Target, a YchJ-like middle NTF2-like domain-containing protein from Gammaproteobacteria: MQSCECGHRKLWVNCCLPIIRGERQAITCEHLMRARFSAYVRRESSFLIRSWHPATRPPQLMIDPDIQWQHLEILSSKGGLGEQEGQVEFIATYLQDGREQTLHELSYFIRLQEAWHYFAPLPMPE

Starting binder, a nanobody numbered sequentially along its chain: QVQLQESGGGLVQAGGSLRLSCKASGIILSDYDLTWYRQAPGKERELVALIVEGNVTHTVDSVKGRFTISRDNVQNTVYLEMNNLKPEDTAVYYCNAYEAEYRGSYWGQGTQVTVSS

Structure prediction before any mutation:
Amino acid sequence: MQSCECGHRKLWVNCCLPIIRGERQAITCEHLMRARFSAYVRRESSFLIRSWHPATRPPQLMIDPDIQWQHLEILSSKGGLGEQEGQVEFIATYLQDGREQTLHELSYFIRLQEAWHYFAPLPMPE
Amino acid sequence: QVQLQESGGGLVQAGGSLRLSCKASGIILSDYDLTWYRQAPGKERELVALIVEGNVTHTVDSVKGRFTISRDNVQNTVYLEMNNLKPEDTAVYYCNAYEAEYRGSYWGQGTQVTVSS
């Protein structure tokens, strides 16, 4: 069984690819977080821009070529059907200069017009 | 040394208004993402409103249209304007200054808001 790099137990073509290509919408902010991680791995810049909240979207997106994203672990999430805001706490693993590094973040998501968008990082709760 | 000091809480009747302030010393608030959180007894601390880069603001759906976050860079103060208060808004309200690059944050001590029916 081949797993999508986002950590979900589906093939990429049945997991993140349809969301990245716009064939399906992410139903929850967790689904969006997984698709955005996959987009970083595969350098799908247009999806990253489209799924970024317009008010916080950077004027220019640069995917760092020296970072190789490896694995995503979702620790907790809130934000599903019928909700307008969501949060996803995750640990992402990447290689930089041949060394494994981790990013631990709590990300905030906002639903606009039935679609989830990444908004900003939040301070970690206690 | 960094300090965030909330003020403006108190007891208010349902339908009333309060304005919370959070004054900072030891940091310049314009360099930080700013948030208001609240915590009711027996519940987890929850996000209420935020200001991020570019003076972009957002309030969560449960208080949308009733609460407004704003910042005064001259006074180094962040505000939460609360209107049409409801008993479910009763909580201790905390401000936070967050610097995402180094994942550093500072919390205030909190101010109690009590809304009676």
């Amino acid at each position: 069984m081949q797993s999508c790099e986002c950590g979900h137990r589906k093939l990429w073509v049945n997991c993140c690819l349809p969301i990245i290509r716009g064939e399906r919408q992410a139903i929850t902010c967790e689904h969006l977080m997984r698709a955005r991680f996959s987009a970083y791995v595969r350098r799908e810049s247009s999806f990253l821009i489209r799924s970024w909240h317009p008010a916080t979207r950077p004027p220019q997106l640069m995917i760092d070529p020296d970072i190789q994203w490896q694995h995503l672990e979702i620790l907790s999430s809130k934000g599903g059907l019928g909700e307008q805001e969501g949060q996803v706490e995750f640990i992402a693993t990447y290689l930089q200069d041949g060394r494994e590094q981790t990013l631990h973040e709590l990300s905030y998501f906002i639903r606009l017009q039935e679609a989830w968008h990444y908004f900003a990082p939040l301070p970690m709760p206690e | 040394q960094v300090q965030l000091q909330e003020s403006g809480g108190g007891l208010v009747q349902a339908g009333g208004s309060l304005r919370l302030s959070c004054k900072a010393s030891g940091i310049i608030l314009s360099d930080y993402d700013l948030t208001w959180y609240r915590q009711a007894p027996g519940k987890e601390r929850e996000l209420v409103a935020l200001i991020v880069e570019g003076n972009v603001t957002h309030t969560v759906d449960s208080v949308k249209g009733r609460f407004t976050i704003s910042r005064d860079n001259v006074q180094n103060t962040v505000y939460l304007e609360m209107n049409n208060l409801k008993p479910e808004d009763t909580a201790v309200y905390y401000c936070n200054a967050y610097e995402a690059e180094y994942r550093g944050s500072y919390w205030g001590q909190g101010t109690q808001v009590t809304v009676s029916s």

The site spans a strand surface bearing the target's Tyr108, Ile110 and Phe119, and the adjoining Pro121, Leu122 and Pro123. The binder's CDR2 covers the former and CDR3 the latter, with framework residues alongside. All structures and binding effects here are computed estimates that experiments would have to confirm.

## Candidate 1

The mutation p.Val52Ala shortens a CDR2 residue resting on the target's Phe119. It is predicted to weaken binding. Alanine only grazes the target's Thr56, Phe119 and Ala120, and may underfill the space.

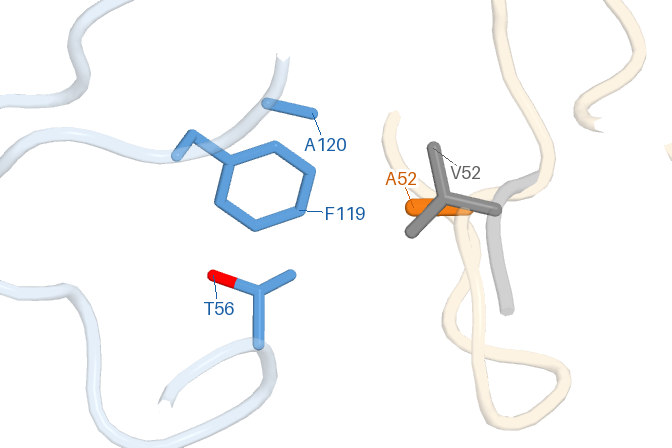
The p.Val52Ala site beside target Thr56, Phe119 and Ala120, with the old side chain gray, the new one orange and target residues blue. Each close-up shows one of several predicted models, with close polar atoms joined by dashes; a bond that most other predictions lack is treated as absent in the text.

## Candidate 2

In CDR3, p.Tyr98Ser replaces a ring lying against target Pro121, Leu122 and Pro123. The candidate is predicted to bind far more weakly. No reliable pose emerges; serine probably cannot cover this nonpolar stretch.

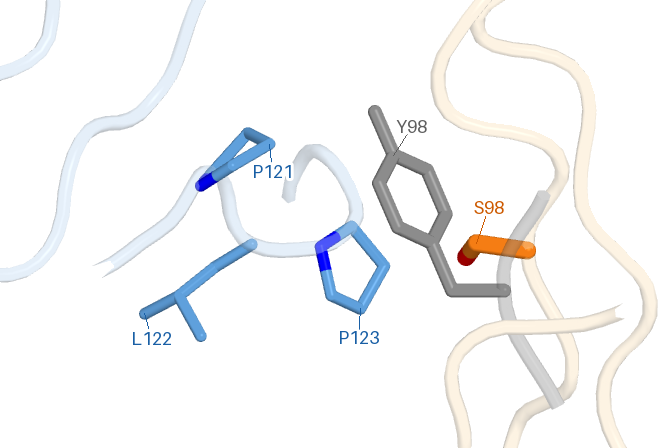
p.Tyr98Ser with target Pro121, Leu122 and Pro123.

## Candidate 3

Here p.Ile28Pro and p.Ser30Ala alter CDR1 residues without steady target contact, while p.Val52Thr alters the valine on target Phe119. Predicted binding is about unchanged. The CDR1 positions stay uninvolved, Thr52 just brushes target Thr56, and binder Leu50 loses its packing. The contacts do not explain this tolerance, though threonine preserves valine's branched shape. The starting design remains the incumbent, the best so far.

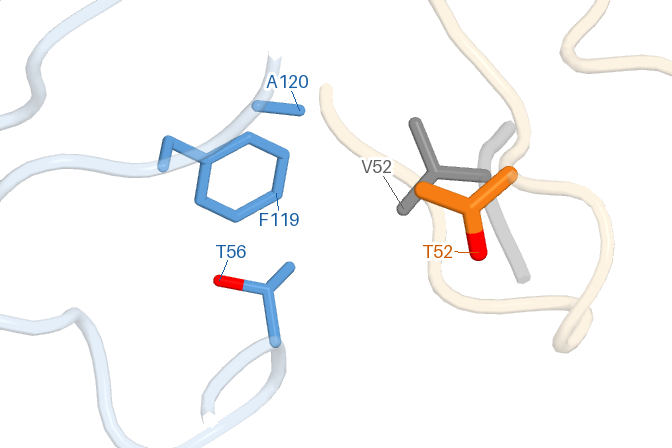
p.Val52Thr with target Thr56, Phe119 and Ala120.

## Candidate 4

Binder Val56, in CDR2, touches target Ala55 and Phe119, and p.Val56Met lengthens it. This is predicted to weaken binding greatly. The model cannot place the binder with confidence, perhaps because methionine lacks room.

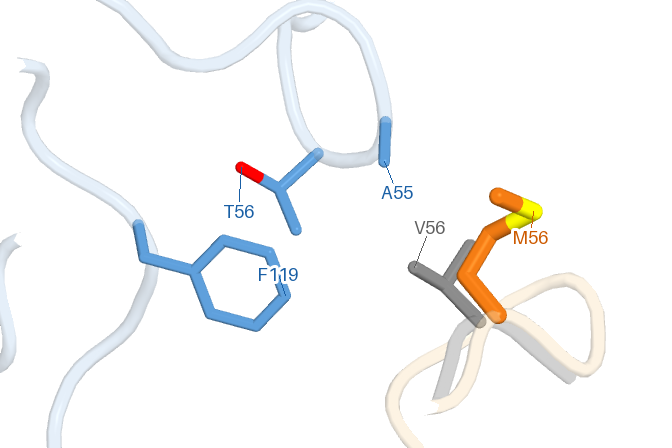
p.Val56Met with target Ala55, Thr56 and Phe119.

## Candidate 5

This candidate combines p.Asp33Glu, at a CDR1 position without steady contact, with p.Leu50Val and p.His58Trp in CDR2. Both old CDR2 residues pack against target Tyr108 and Phe119; His58 also meets Ile110 and hydrogen-bonds to Tyr108. It is predicted to bind much worse. The pose is uncertain. Valine may leave a gap or tryptophan may crowd the strands, but neither is tested alone.

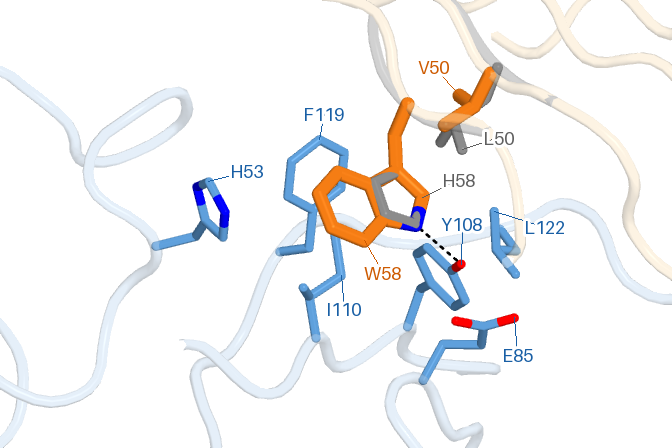
p.His58Trp and p.Leu50Val with target Glu85, Tyr108, Ile110 and Phe119.

## Candidate 6

With p.Ala100Ile, a CDR3 residue that skims target Pro121 grows larger. Binding is predicted to stay about level. Isoleucine packs against that proline and binder Arg103 gains target Leu103, apparently to little benefit. The incumbent stays.

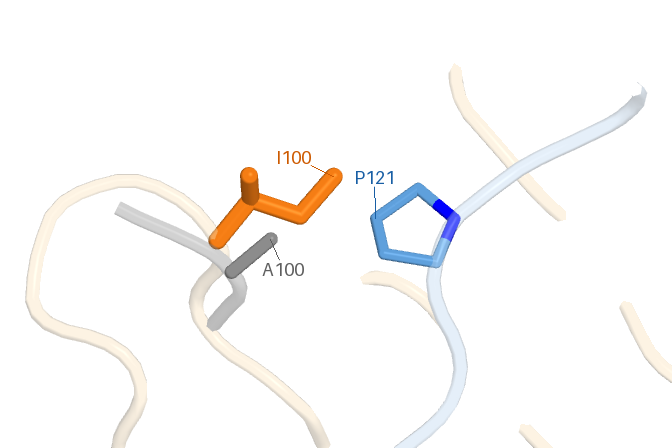
p.Ala100Ile with target Pro121.

## Candidate 7

At the base of CDR3, p.Asn96Pro replaces a residue contacting target Pro123. The change is predicted to weaken binding sharply. No dependable pose results. Proline lacks a backbone amide hydrogen and may distort the strand leading into the loop.

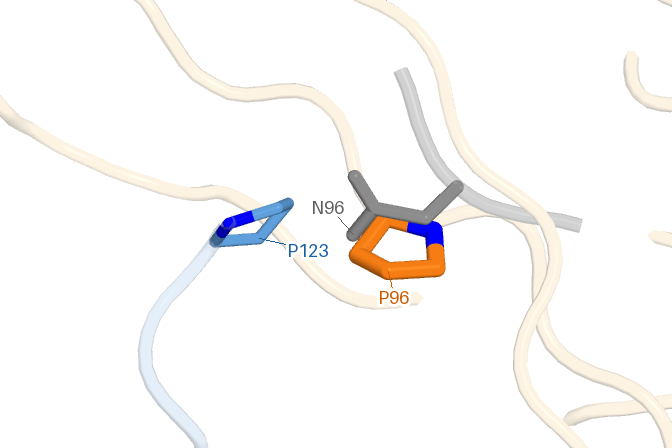
p.Asn96Pro with target Pro123.

## Candidate 8

The mutations are p.Asp33Asn, at a position without steady contact; p.Val56Ala, against target Ala55 and Phe119; and p.Ser105Asn, in CDR3 at the edge of target Pro123. Together they are predicted to strengthen binding, and this becomes the incumbent.

Asn33 lightly touches target Ala120 and Pro121, Asn105 brushes Pro123 and Met124, and Ala56 keeps only Ala55. Binder Val52 gains target Thr56, while binder His58 adds packing and a hydrogen bond with target Glu85. A smaller residue 56 may let CDR2 settle closer, but no single mutation can be credited.

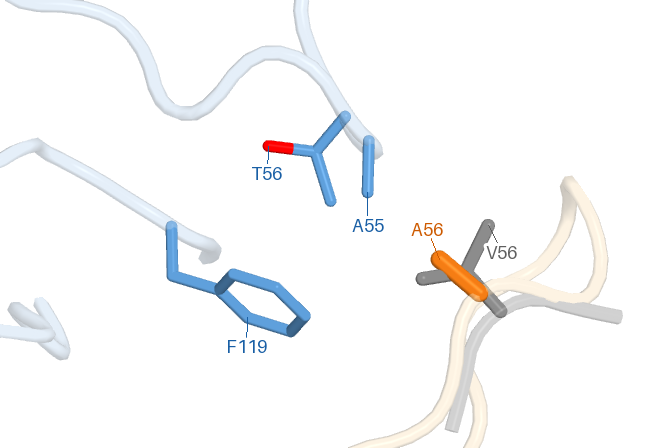
p.Val56Ala with target Ala55, Thr56 and Phe119.

## Candidate 9

Next come p.Leu50Tyr, against target Tyr108 and Phe119; p.Val52Ala, against Thr56 and Phe119; and p.Tyr98Pro, against Pro121 through Pro123. This combination is predicted to bind far worse. It yields no trustworthy pose, plausibly because both main packing patches are disturbed.

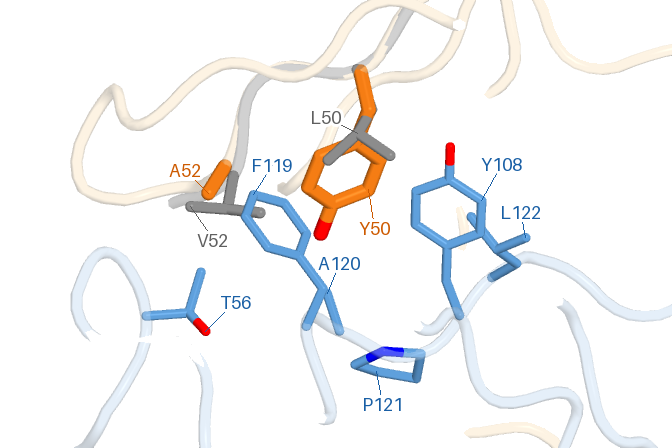
p.Leu50Tyr and p.Val52Ala, overlaid on the incumbent's pose, with target Thr56, Tyr108 and Phe119.

## Candidate 10

Binder Asn33 grazes target Ala120 and Pro121, binder Thr57 grazes Phe119, and binder Arg103 hydrogen-bonds to the backbone of target His104. They undergo p.Asn33Arg, p.Thr57Ala and p.Arg103Pro. The result is predicted to bind more weakly. Arg33 packs more fully on the same partners, but Ala57 and Pro103 make no steady contact. The lost hydrogen bond or a stiffened CDR3 could be responsible.

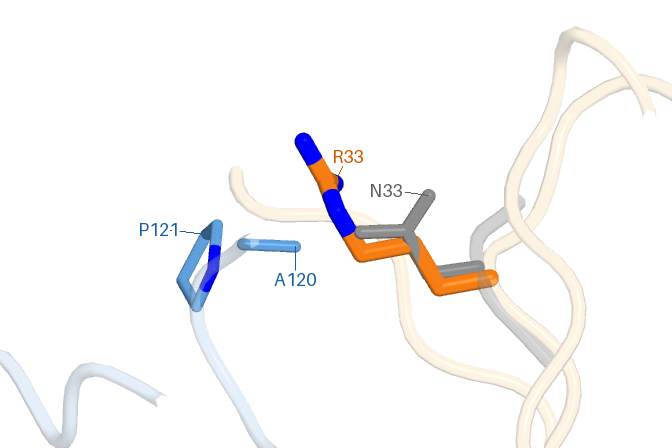
p.Asn33Arg with target Ala120 and Pro121.

## Candidate 11

The mutation p.Tyr98Phe removes the hydroxyl from the ring on target Pro121, Leu122 and Pro123. Little change in binding is predicted. Phenylalanine keeps the same partners, suggesting that the ring does the work here. The incumbent keeps its tyrosine.

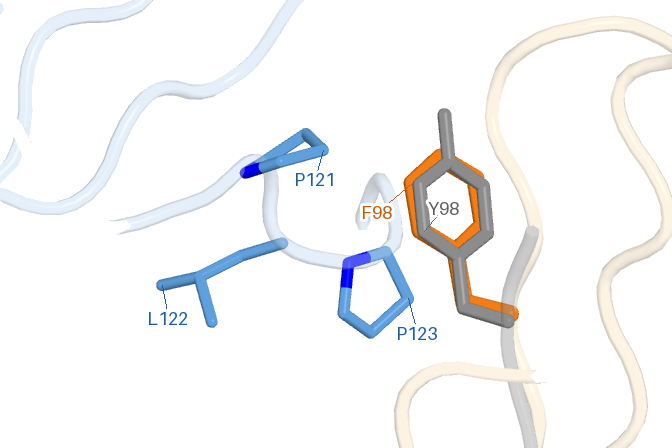
p.Tyr98Phe with target Pro121, Leu122 and Pro123.

## Candidate 12

Both p.Leu50His and p.Val52Met alter residues on target Phe119, which also touch Tyr108 and Thr56 respectively. With them comes p.Asn105Asp, bordering target Pro123 and Met124. The set is predicted to weaken binding severely. No pose is well supported. Added polarity, length or charge might each suit these mostly nonpolar surfaces poorly.

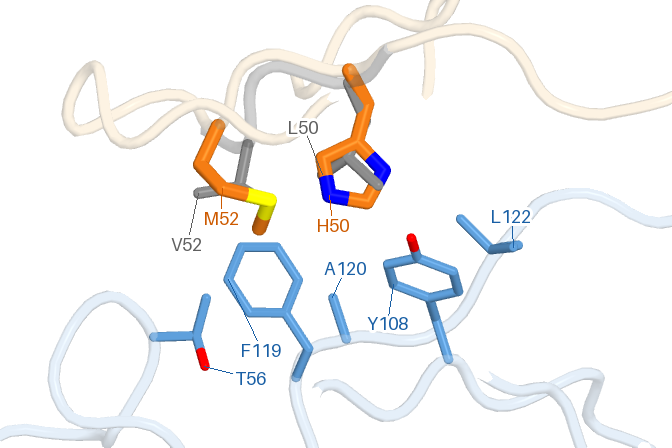
p.Val52Met and p.Leu50His with target Thr56, Tyr108 and Phe119.

## Candidate 13

Now p.Leu50Val and p.His58Trp return over target Tyr108 and Phe119, where the histidine also bonds to Glu85. They accompany p.Tyr98Lys, over target Pro121 through Pro123. The candidate is predicted to bind much more weakly. Its placement is unresolved. The pair shared with candidate 5 is suspect, as is trading a ring for a charge.

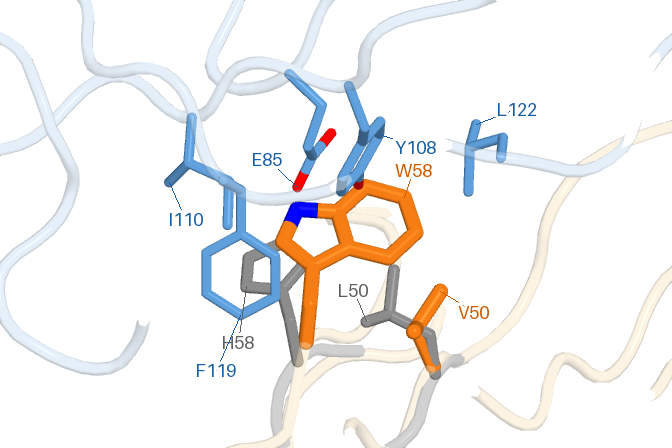
p.His58Trp and p.Leu50Val, overlaid on the incumbent's pose, with target Glu85, Tyr108 and Phe119.

## Candidate 14

With p.Ala100Ser, the residue skimming target Pro121 acquires a hydroxyl. This candidate is predicted to bind more tightly and becomes the incumbent.

Serine itself still makes only glancing contact. However, binder Tyr98 now hydrogen-bonds to the target's Pro121 backbone, and binder Tyr102 packs against target Glu105 and bonds to the Leu106 backbone. Binder Val52 loses target Thr56. The benefit seems indirect, perhaps through a better CDR3 conformation.

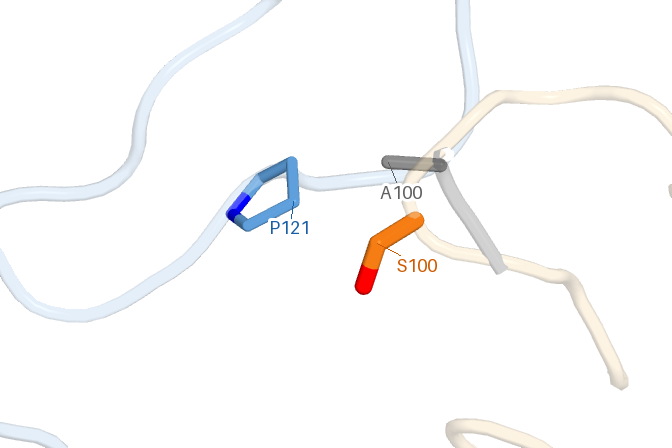
p.Ala100Ser with target Pro121.

## Candidate 15

In CDR3, p.Tyr102Met replaces a residue that packs against target Glu105, Leu122, Pro123 and Met124 and hydrogen-bonds to the backbones of Leu106 and Leu122. It is predicted to weaken binding greatly. Methionine holds no steady contact and the binder shifts, suggesting that tyrosine's ring and hydroxyl anchor the loop.

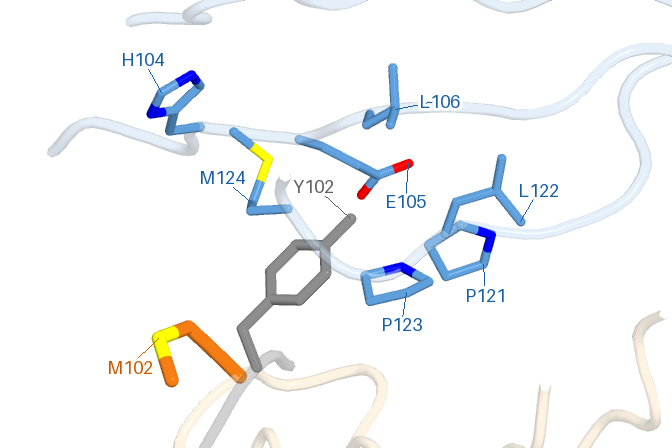
p.Tyr102Met with target Glu105, Leu106 and Leu122 through Met124.

## Candidate 16

This candidate carries p.Ala56Pro, against target Ala55; p.Tyr98Ile, at the ring covering Pro121 through Pro123; and p.Asn105Trp, at the fringe of Pro123 and Met124. It is predicted to bind far worse.

Pro56 keeps its partner and Trp105 packs more fully, but Ile98 loses both packing and hydrogen bonding with target Pro121. Binder Val52 trades target Phe119 for Thr56, and binder Tyr102 trades Pro123 for His104 and Pro121. Losing the ring at 98 is a plausible cause, though not isolated.

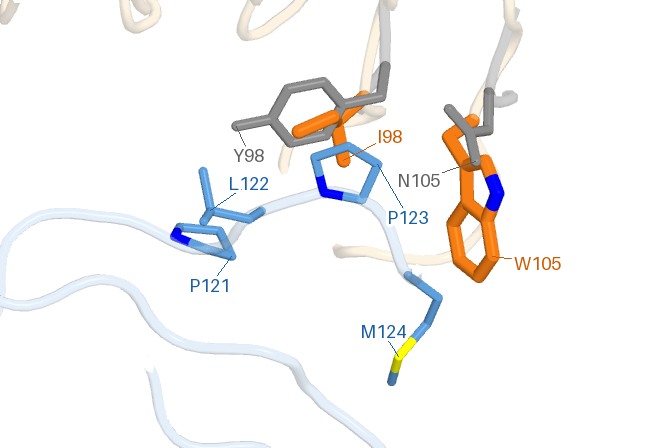
p.Tyr98Ile and p.Asn105Trp with target Pro121 through Met124.

## Candidate 17

On its own, p.Leu50Tyr enlarges the residue on target Tyr108 and Phe119. This is predicted to weaken binding substantially. Tyrosine leaves Tyr108, lies along target Phe119 through Leu122 and bonds to the Pro121 backbone. The pose shifts: binder Tyr98 loses its bond to that backbone, and binder Tyr102 loses target Glu105 and Leu106. The new contacts appear to displace more valuable ones.

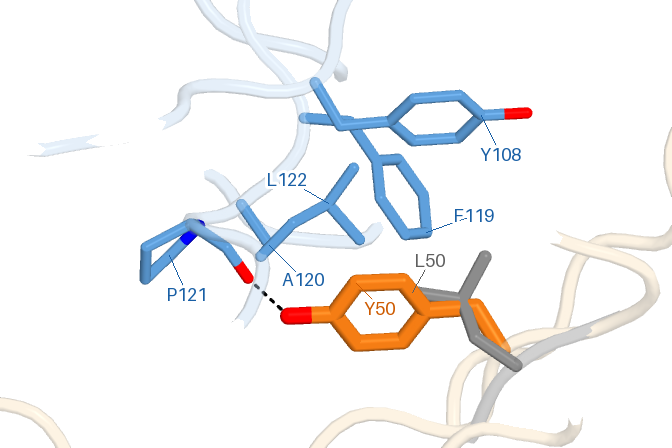
p.Leu50Tyr with target Tyr108 and Phe119 through Leu122.

## Candidate 18

With p.Tyr102Trp, a larger ring replaces the tyrosine packed among target Glu105 and Leu122 through Met124 and bonded to the target backbone. The candidate is predicted to bind worse. Tryptophan only brushes target His104, Leu122 and Met124, without those hydrogen bonds, so aromatic character alone seems insufficient.

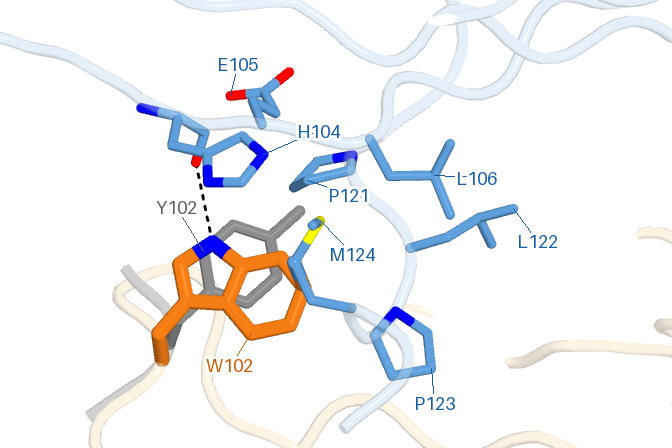
p.Tyr102Trp with target His104, Leu106, Leu122 and Met124.

## The resulting design

Candidate 14 is the overall best, carrying p.Asp33Asn, p.Val56Ala, p.Ala100Ser and p.Ser105Asn. It has a confidently modelled interface and is predicted to bind far better than the starting design.

Final sequence: QVQLQESGGGLVQAGGSLRLSCKASGIILSDYNLTWYRQAPGKERELVALIVEGNATHTVDSVKGRFTISRDNVQNTVYLEMNNLKPEDTAVYYCNAYESEYRGNYWGQGTQVTVSS

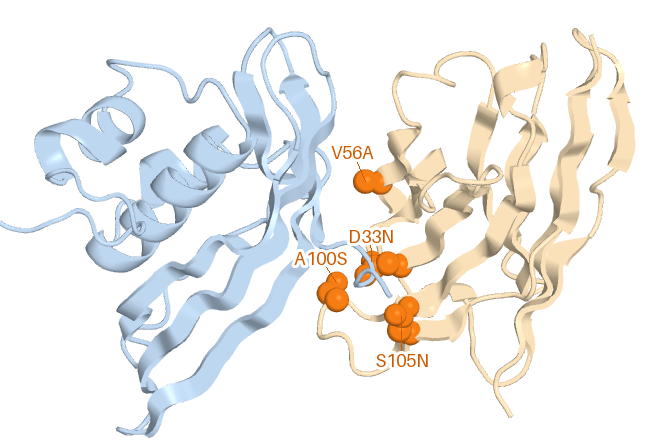
The final complex, with the target pale blue, the binder pale orange and side chains differing from the start as orange spheres.

## What the target wants

Over the target's Tyr108, Ile110 and Phe119, the predictions favor leucine at binder position 50, a compact branched residue at 52 and a small one at 56. They also favor keeping binder His58, which hydrogen-bonds to target Glu85 and Tyr108, although it is never changed alone.

Along target Pro121 through Met124, they favor an aromatic ring at binder position 98 and specifically tyrosine at 102, where it can bond to the target backbone. Serine is preferred at 100, apparently for its effect on these neighbors. The binder's asparagines at 33 and 105 are supported only together with Ala56.

The predictions argue against tyrosine at binder position 50, alanine at 52, methionine at 56, proline at 96, losing the ring at 98, and methionine or tryptophan at 102. Extra bulk that adds contacts is not enough, especially if it dislodges the CDR3 tyrosines.